# Minibinder design against YqjI

The target was the transcriptional regulator YqjI from Eubacteriales, possibly a single domain of it.

Target sequence: MANRNLYRIEMLILKVLEEDDCYGYQLTQTIKEKTGGQIVLKEGTLYPVLYRLLDQGFITDRKELVGRRQTRVYYHLEPAGKEHLDKLIEDYYGLVDAIQCILGSR

Starting binder sequence: QSRIEELRRAFYRYAYARYYELREALGPNYTEEEEERLHQEMAELYDEGYRLFRRLEEEEEEED

Predicted structure:
């Protein structure tokens, strides 16, 4: 399903990873909690984005064994990913400012 | 190329259907632990798909 939001999902993911390495479920829950339940990323949306970020070298992953047979994949923000994040944030606020020129101040 | 993309789309359709099968088996009163376990099963499925398609793409490029 195509993302029709004004923000890019990778911006949210990279911002969360800037604070700490996270595994996929933790990313989903953190974004849900921080947005008051407004943004809940499904696995079918989350993982293709994570794989693109891996392929671009913006993040890396590592597997950790948890308990008896559970494996968690933790993601880590790389310096190139931080640069990309900063650009995404700049672009987002630029768009917000442009739209606000029409909507006006209250 | 075109064939790999057809397989990729079929994989995502399968993954979507699989998610709802697992979700329905949980029912409406699931725990956070059950929710995380369902997520983990889907994560493993997507990881398998990613690795498969990456390998197929590499093999197709070597044949060119």
């Amino acid at each position: 399903m195509a993302n029709r939001n004004l923000y890019r999902i990778e911006m949210l993911i990279l911002k969360v990873l800037e604070e700490d390495d996270c595994y996929g479920y933790q990313l989903t829950q953190t974004i849900k909690e921080k947005t008051g339940g407004q943004i809940v990323l499904k696995e079918g949306t989350l993982y293709p984005v994570l794989y693109r970020l891996l392929d671009q070298g913006f993040i890396t992953d590592r597997k950790e064994l948890v308990g008896r047979r559970q494996t968690r994949v933790y993601y880590h923000l790389e310096p190139a990913g931080k640069e990309h994040l900063d650009k995404l944030i700049e672009d987002y606020y630029g768009l917000v400012d442009a739209i606000q020129c029409i909507l006006g101040s209250r | 190329q075109s064939r790999i993309e057809e397989l990729r789309r079929a994989f995502y359709r399968y993954a979507y259907a699989r998610y709802y099968e697992l979700r329905e088996a949980l029912g409406p009163n699931y725990t956070e632990e059950e929710e995380e376990r369902l997520h983990q099963e889907m994560a493993e499925l997507y990881d398998e798909g990613y690795r498969l398609f990456r390998r197929l793409e590499e093999e197709e490029e070597e044949e060119d």

All structures and binding outcomes here were computed by a predictive model, and none was measured experimentally.

## Round 1: Y20Q/E32K

The substitutions Y20Q/E32K sharply reduced predicted binding and were dropped. Binder Y20, in helix 1, had made no lasting target contact, and E32, in helix 2, had only grazed target Y25. The variant could not be placed reliably on the target, and such sparse contacts did not explain why.

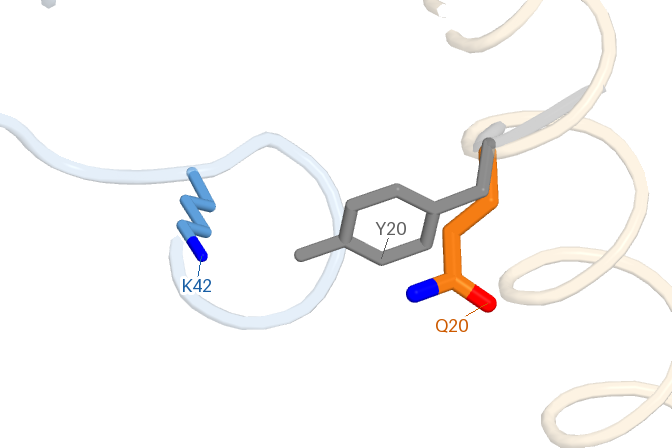
Y20Q near target K42, with the variant overlaid on the earlier pose, the old side chain gray, the new one orange and target residues blue. The close-ups each come from a single predicted structure, whose polar contacts are dashed; only those that persist from model to model count as bonds in the text.

## Round 2: A43L/Y50W

With A43L/Y50W, both in helix 2, the modelled interaction got much weaker, and the parent sequence stayed. Binder A43 had rested against target Y47, while Y50 had lain against target Y51 and hydrogen-bonded to D55. No dependable pose emerged. Both replacements were bulkier, so either might have crowded the interface.

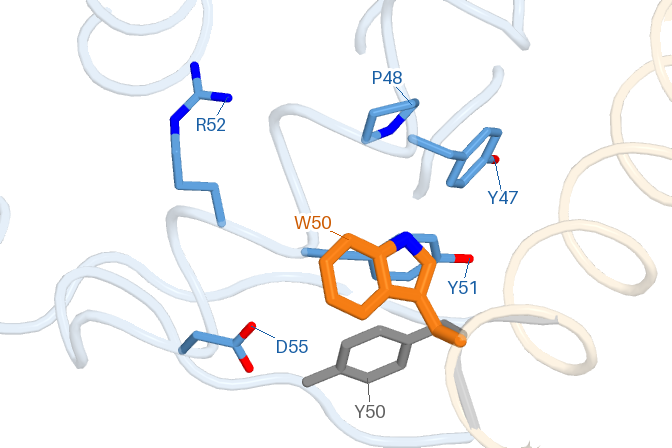
Y50W overlaid on the earlier pose, with target Y47, P48, Y51, R52 and D55.

## Round 3: L38R

L38R left predicted binding essentially unchanged and was not kept. The helix 2 leucine had hardly reached target E43, whereas arginine lay against it and formed a salt bridge. However, binder E35 and E36 lost their hydrogen bonds to target Y25 and Y23, which may have offset the new charge pair.

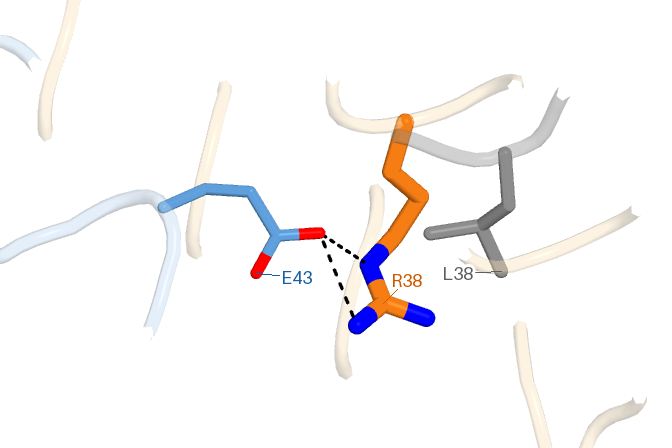
L38R beside target E43.

## Round 4: Y20F/E36D

Y20F/E36D made the modelled interaction far weaker and was discarded. Binder E36, in helix 2, had hydrogen-bonded to target Y23, leaned on Y25 and formed a salt bridge with R72. The shorter aspartate may have reached these poorly, but the variant had no reliable pose, and removing the binder's Y20 hydroxyl could also have mattered.

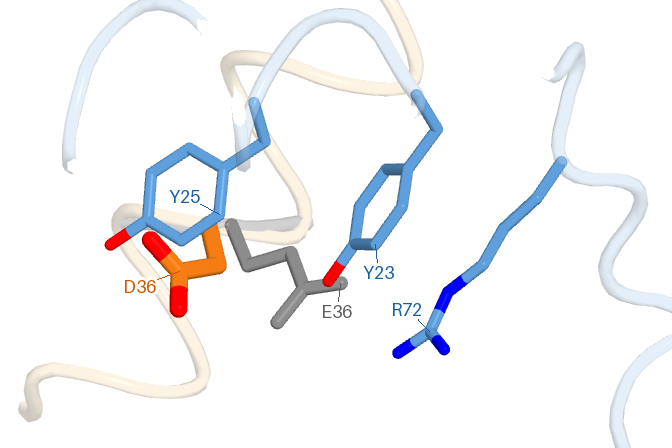
E36D overlaid on the earlier pose, with target Y23, Y25 and R72.

## Round 5: E36K

After E36K alone, predicted binding fell steeply, so the parent sequence was retained. The model could not settle on a bound arrangement. Lysine put a positive charge where glutamate had paired with target R72, making repulsion a plausible cause.

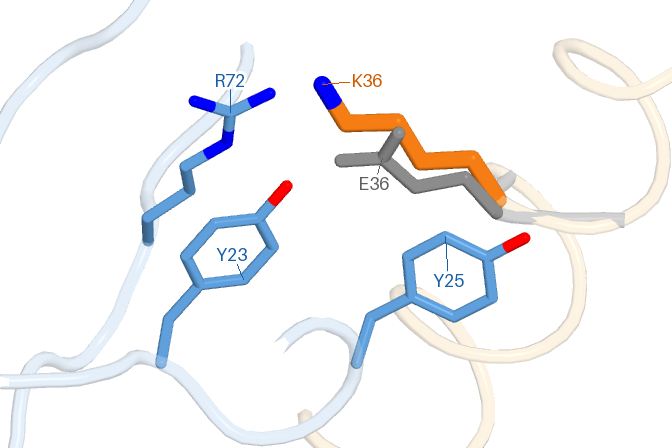
E36K overlaid on the earlier pose, among target Y23, Y25 and R72.

## Round 6: R54W

R54W greatly reduced predicted binding and was rejected. Binder R54, late in helix 2, had no persistent contact with the target, yet the tryptophan variant lacked a trustworthy pose. The contacts offered no explanation.

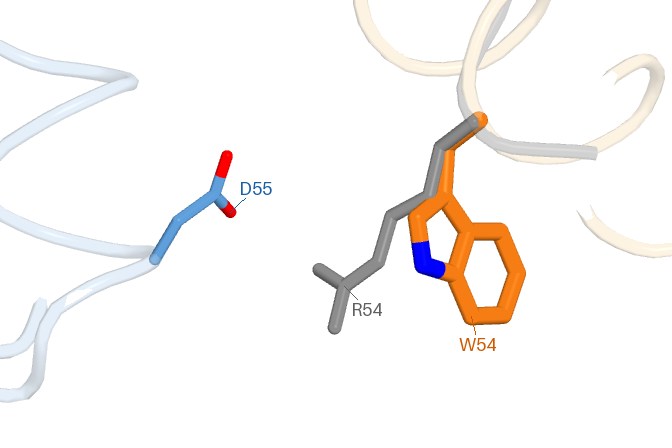
R54W overlaid on the earlier pose, near target D55.

## Round 7: Y50R

Y50R improved predicted binding, and this variant became the parent sequence. The tyrosine had contacted target Y51 and D55. Arginine stayed against Y51, reached target L54 and formed a salt bridge with D61. Its long, flexible chain probably suited a site with nonpolar surface next to an acidic group.

Helix 1 also engaged further: binder R8 hydrogen-bonded to target Y51, binder Y12 settled against that ring, and binder Y19 hydrogen-bonded to target E43. Meanwhile, the hydrogen bonds from binder E35 and E36 to target Y25 and Y23 disappeared.

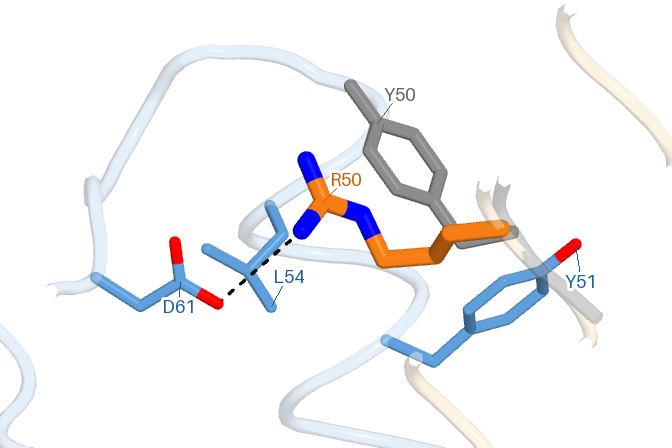
Y50R with target Y51, L54 and D61, the old binder overlaid on the new pose.

## Round 8: R13V/E36M

With R13V/E36M, the modelled interaction got stronger, and both substitutions were carried forward. Binder position 13, in helix 1, had no regular target contact before or after. At position 36, methionine gave up the salt bridge to target R72 and lay against target Y25, while binder F11 gained contact with target Y51.

A flexible nonpolar chain may have suited the tyrosine ring without bringing lysine's charge near R72. Neither substitution was tested alone, so the credit could not be assigned.

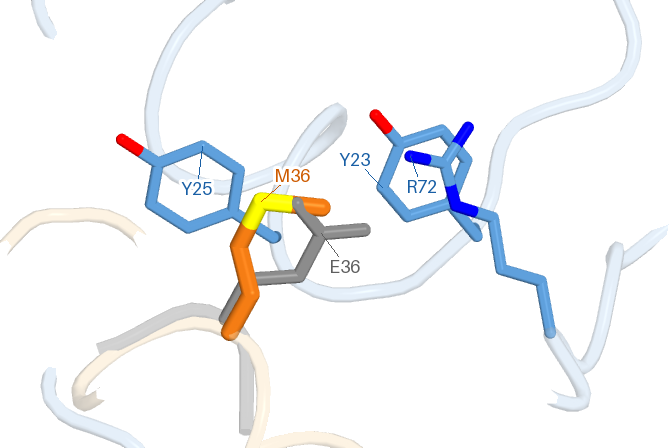
E36M with target Y23, Y25 and R72.

## Round 9: H39Y

H39Y lowered predicted binding substantially and was not adopted. Binder H39, in helix 2, had nestled among target G24, Y25, E43 and Y47, its side chain hydrogen-bonding to the Y25 backbone and to Y47. Tyrosine reached further, touching target T28 and L46 and hydrogen-bonding to T28 and the L41 backbone, but it lost both of those histidine bonds. The site apparently favored histidine's size and bonding geometry over broader contact.

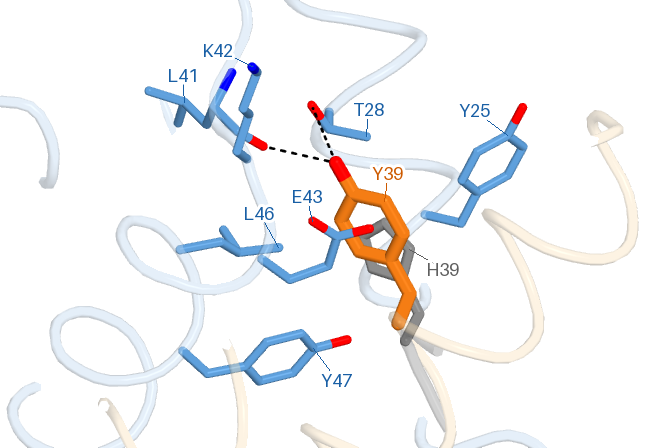
H39Y among target Y25, T28, L41, K42, E43, L46 and Y47.

## Round 10: R8Y/Q40M

R8Y/Q40M left the modelled interaction much weaker, and the parent sequence stood. In that parent, binder R8 had only brushed target Y51 and D55, and Q40, in helix 2, had only brushed target Q70 and T71. The variant had no credible placement, and these faint contacts did not reveal which substitution was responsible.

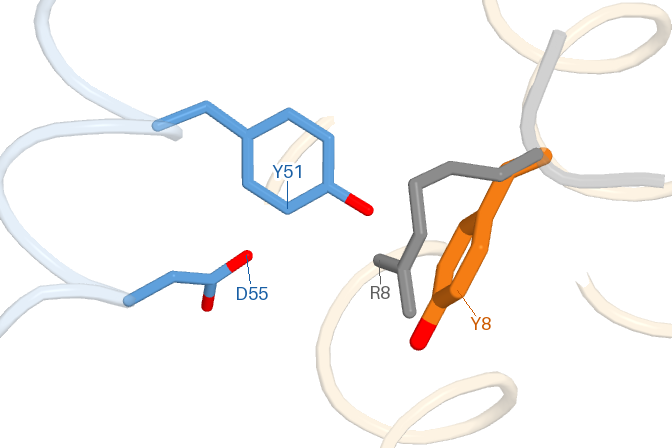
R8Y overlaid on the earlier pose, with target Y51 and D55.

## Round 11: L38K/Q40Y

Under L38K/Q40Y, predicted binding dropped sharply, and the pair was set aside. Binder K38 formed a salt bridge with target E43, and Y40 rested on target T71. However, E43 lost its hydrogen bond to binder Y19 and its salt bridge to binder R23. Lysine may have displaced existing partners, though its effect could not be separated from the tyrosine's.

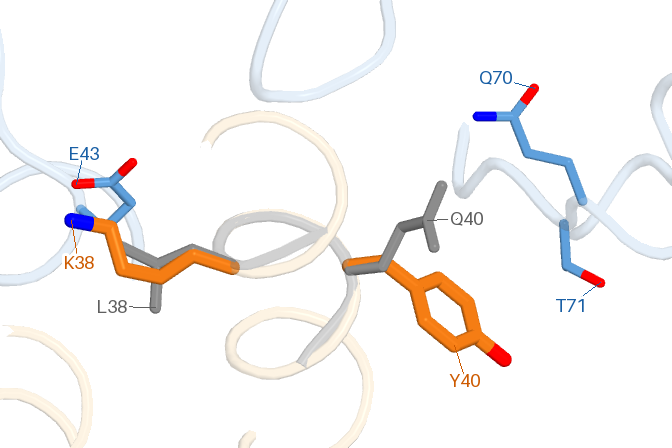
Q40Y and L38K with target E43, Q70 and T71.

## Round 12: H39F/A43G

H39F/A43G weakened the modelled interaction severely and was abandoned. No reliable pose was found. Phenylalanine could not make the side-chain hydrogen bonds of binder H39. Glycine removed the methyl group that had touched target Y47 and V73, and it also tends to destabilize helices. Either change could have accounted for the result.

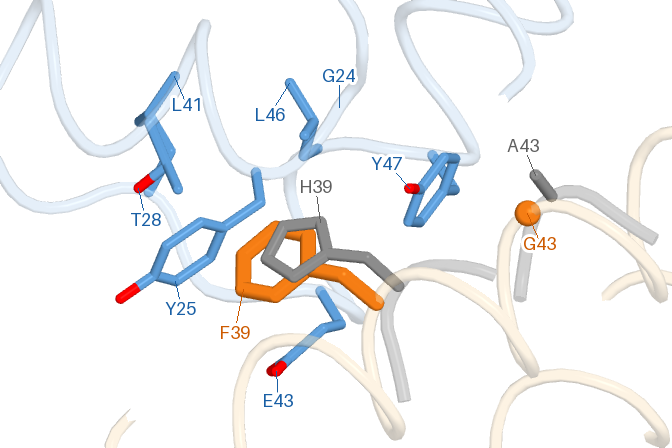
H39F and A43G with target G24, Y25, T28, L41, E43, L46 and Y47.

## Round 13: Y19H/A43V

For Y19H/A43V, predicted binding was much reduced, and the parent sequence remained. Binder H19 still lay against target E43 and G44 but lacked tyrosine's hydrogen bond to E43. Binder V43 touched target Y47 and V73, as alanine had. Nearby, binder H39 lost its contact with target G24 and its backbone hydrogen bond to Y47, suggesting that the branched valine might have nudged helix 2 out of position.

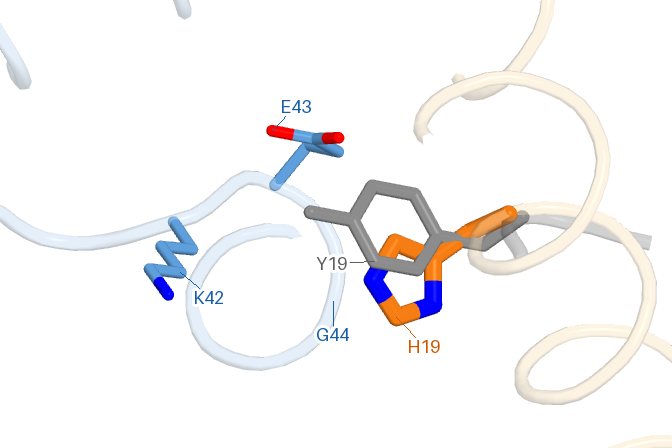
Y19H with target K42, E43 and G44.

## Round 14: Y46W

Y46W made no appreciable difference to predicted binding and was not retained. Tryptophan, in helix 2, covered target Y47, P48 and Y51, just as tyrosine had. Binder Y16 gained contact with target P48, while binder F11 lost contact with target Y51. This patch seemed to accept either aromatic ring.

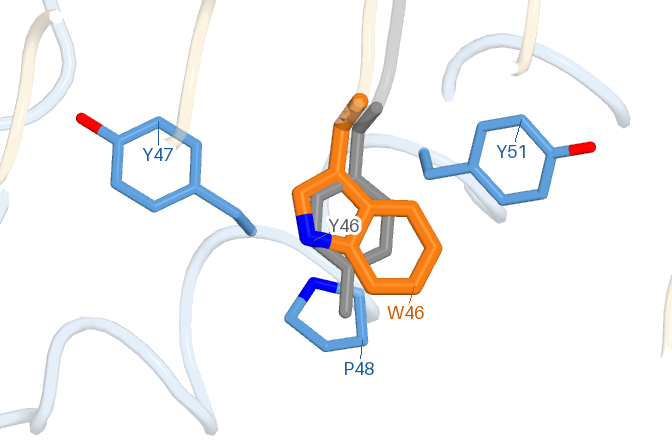
Y46W against target Y47, P48 and Y51.

## Round 15: H39Y/Q40D

With H39Y/Q40D, the modelled interaction got far weaker, and neither substitution was kept. Binder D40 formed a salt bridge with target R72, but Y39 again lacked histidine's side-chain bonds to target Y25 and Y47. H39Y alone had been enough for a large predicted loss, so this round said little about the aspartate.

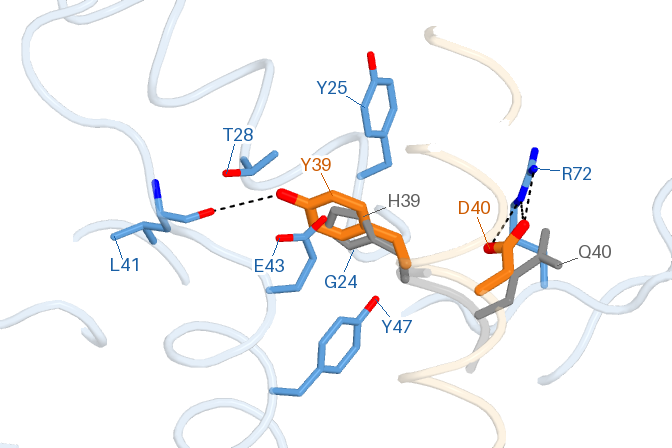
H39Y and Q40D with target G24, Y25, T28, L41, E43, Y47 and R72.

## Round 16: Y19F/Q40I

Y19F/Q40I reduced predicted binding, leaving the parent sequence in place. Binder F19 remained against target E43 and G44 but had no hydroxyl to bond with E43, and I40 leaned on target Q70. A nonpolar group beside either of these polar target residues may have been unfavorable.

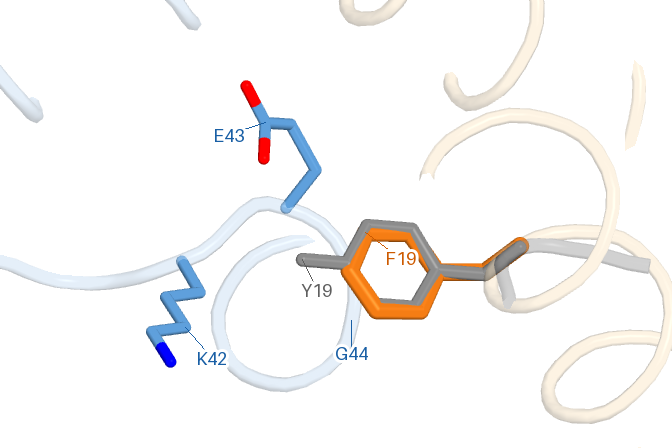
Y19F with target K42, E43 and G44.

## Round 17: Y19S

Y19S strengthened the modelled interaction and was carried into the parent sequence. Serine only skimmed target E43 and G44, giving up tyrosine's hydrogen bond. Binder M42 now lay against target E43, and binder E35 no longer sat close to that like charge, although binder H39 and A43 lost contact with target E43 and Y47, respectively.

The hydrogen bond was evidently dispensable. Removing the ring, which histidine and phenylalanine had not done, may have let the binder settle more comfortably around E43.

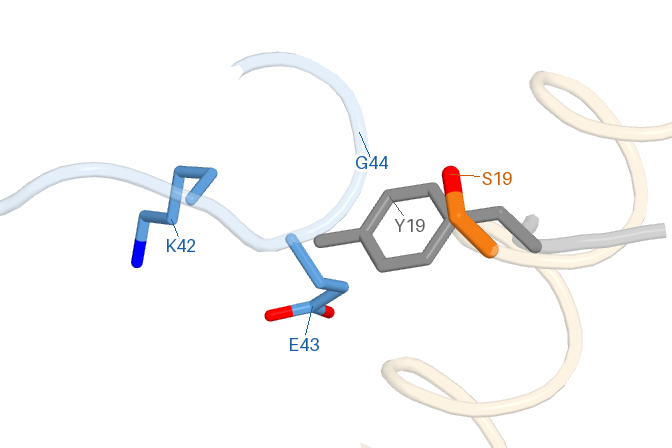
Y19S with target K42, E43 and G44.

## Round 18: Q40D/Y46W

Q40D/Y46W improved predicted binding, and both substitutions were kept. Binder Q40 had hydrogen-bonded to the backbone of target T71. Aspartate instead hydrogen-bonded to target Q70 and formed a salt bridge with R72, restoring an acidic partner that E36M had removed. Binder W46 kept the contacts with target Y47, P48 and Y51, while binder H39 lost its bond to the target Y25 backbone.

Y46W had been neutral in an earlier parent, which pointed toward the aspartate, but neither substitution was isolated in this background.

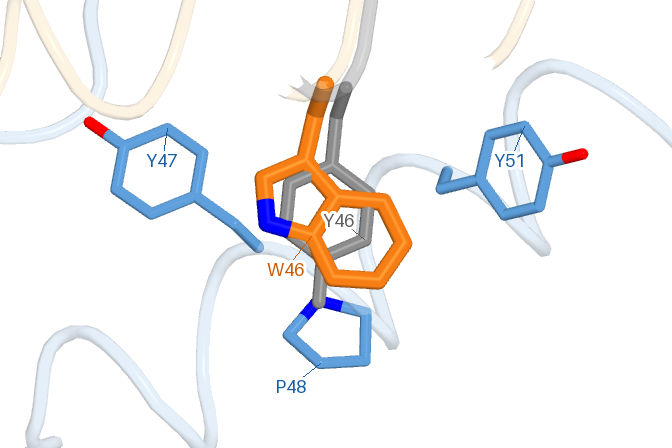
Y46W with target Y47, P48 and Y51.

## Final design

The round 18 design, carrying R13V/Y19S/E36M/Q40D/Y46W/Y50R, was the best overall. Its predicted binding was much stronger than the starting design's, and its interface was modelled with confidence.

Final binder sequence: QSRIEELRRAFYVYAYARSYELREALGPNYTEEEEMRLHDEMAELWDEGRRLFRRLEEEEEEED

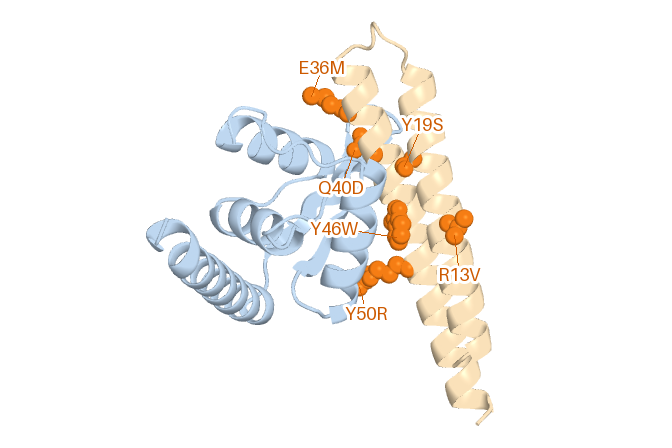
The final complex, with the target pale blue, the binder pale orange and side chains that differ from the start as orange spheres.

## What the target wants from a binder

The predictions favored an interface carried mainly by helix 2, against target tyrosines Y25, Y47 and Y51. They favored histidine at binder position 39, hydrogen-bonded to target Y47, and alanine at 43, beside Y47 and V73. Every variant that replaced either had much weaker predicted binding, although position 43 was never changed alone. Binder position 46 accepted tyrosine or tryptophan over target Y47, P48 and Y51.

Around this core, the predictions favored arginine at binder position 50, reaching along target Y51 and L54, though its D61 salt bridge was absent from the final model. A small serine suited position 19, near target E43. Methionine at 36, against target Y25, and aspartate at 40, paired with target R72, also belonged to the best design, but each arrived with another substitution. From helix 1, binder R8 and Y12 engaged target Y51, and binder R23 paired with target E43.

The predictions argued against a larger ring at binder position 39, lysine at 36 and tryptophan at 54. A positive charge at 38 brought no predicted gain despite bridging to target E43, so a new contact was best judged together with the ones it displaced.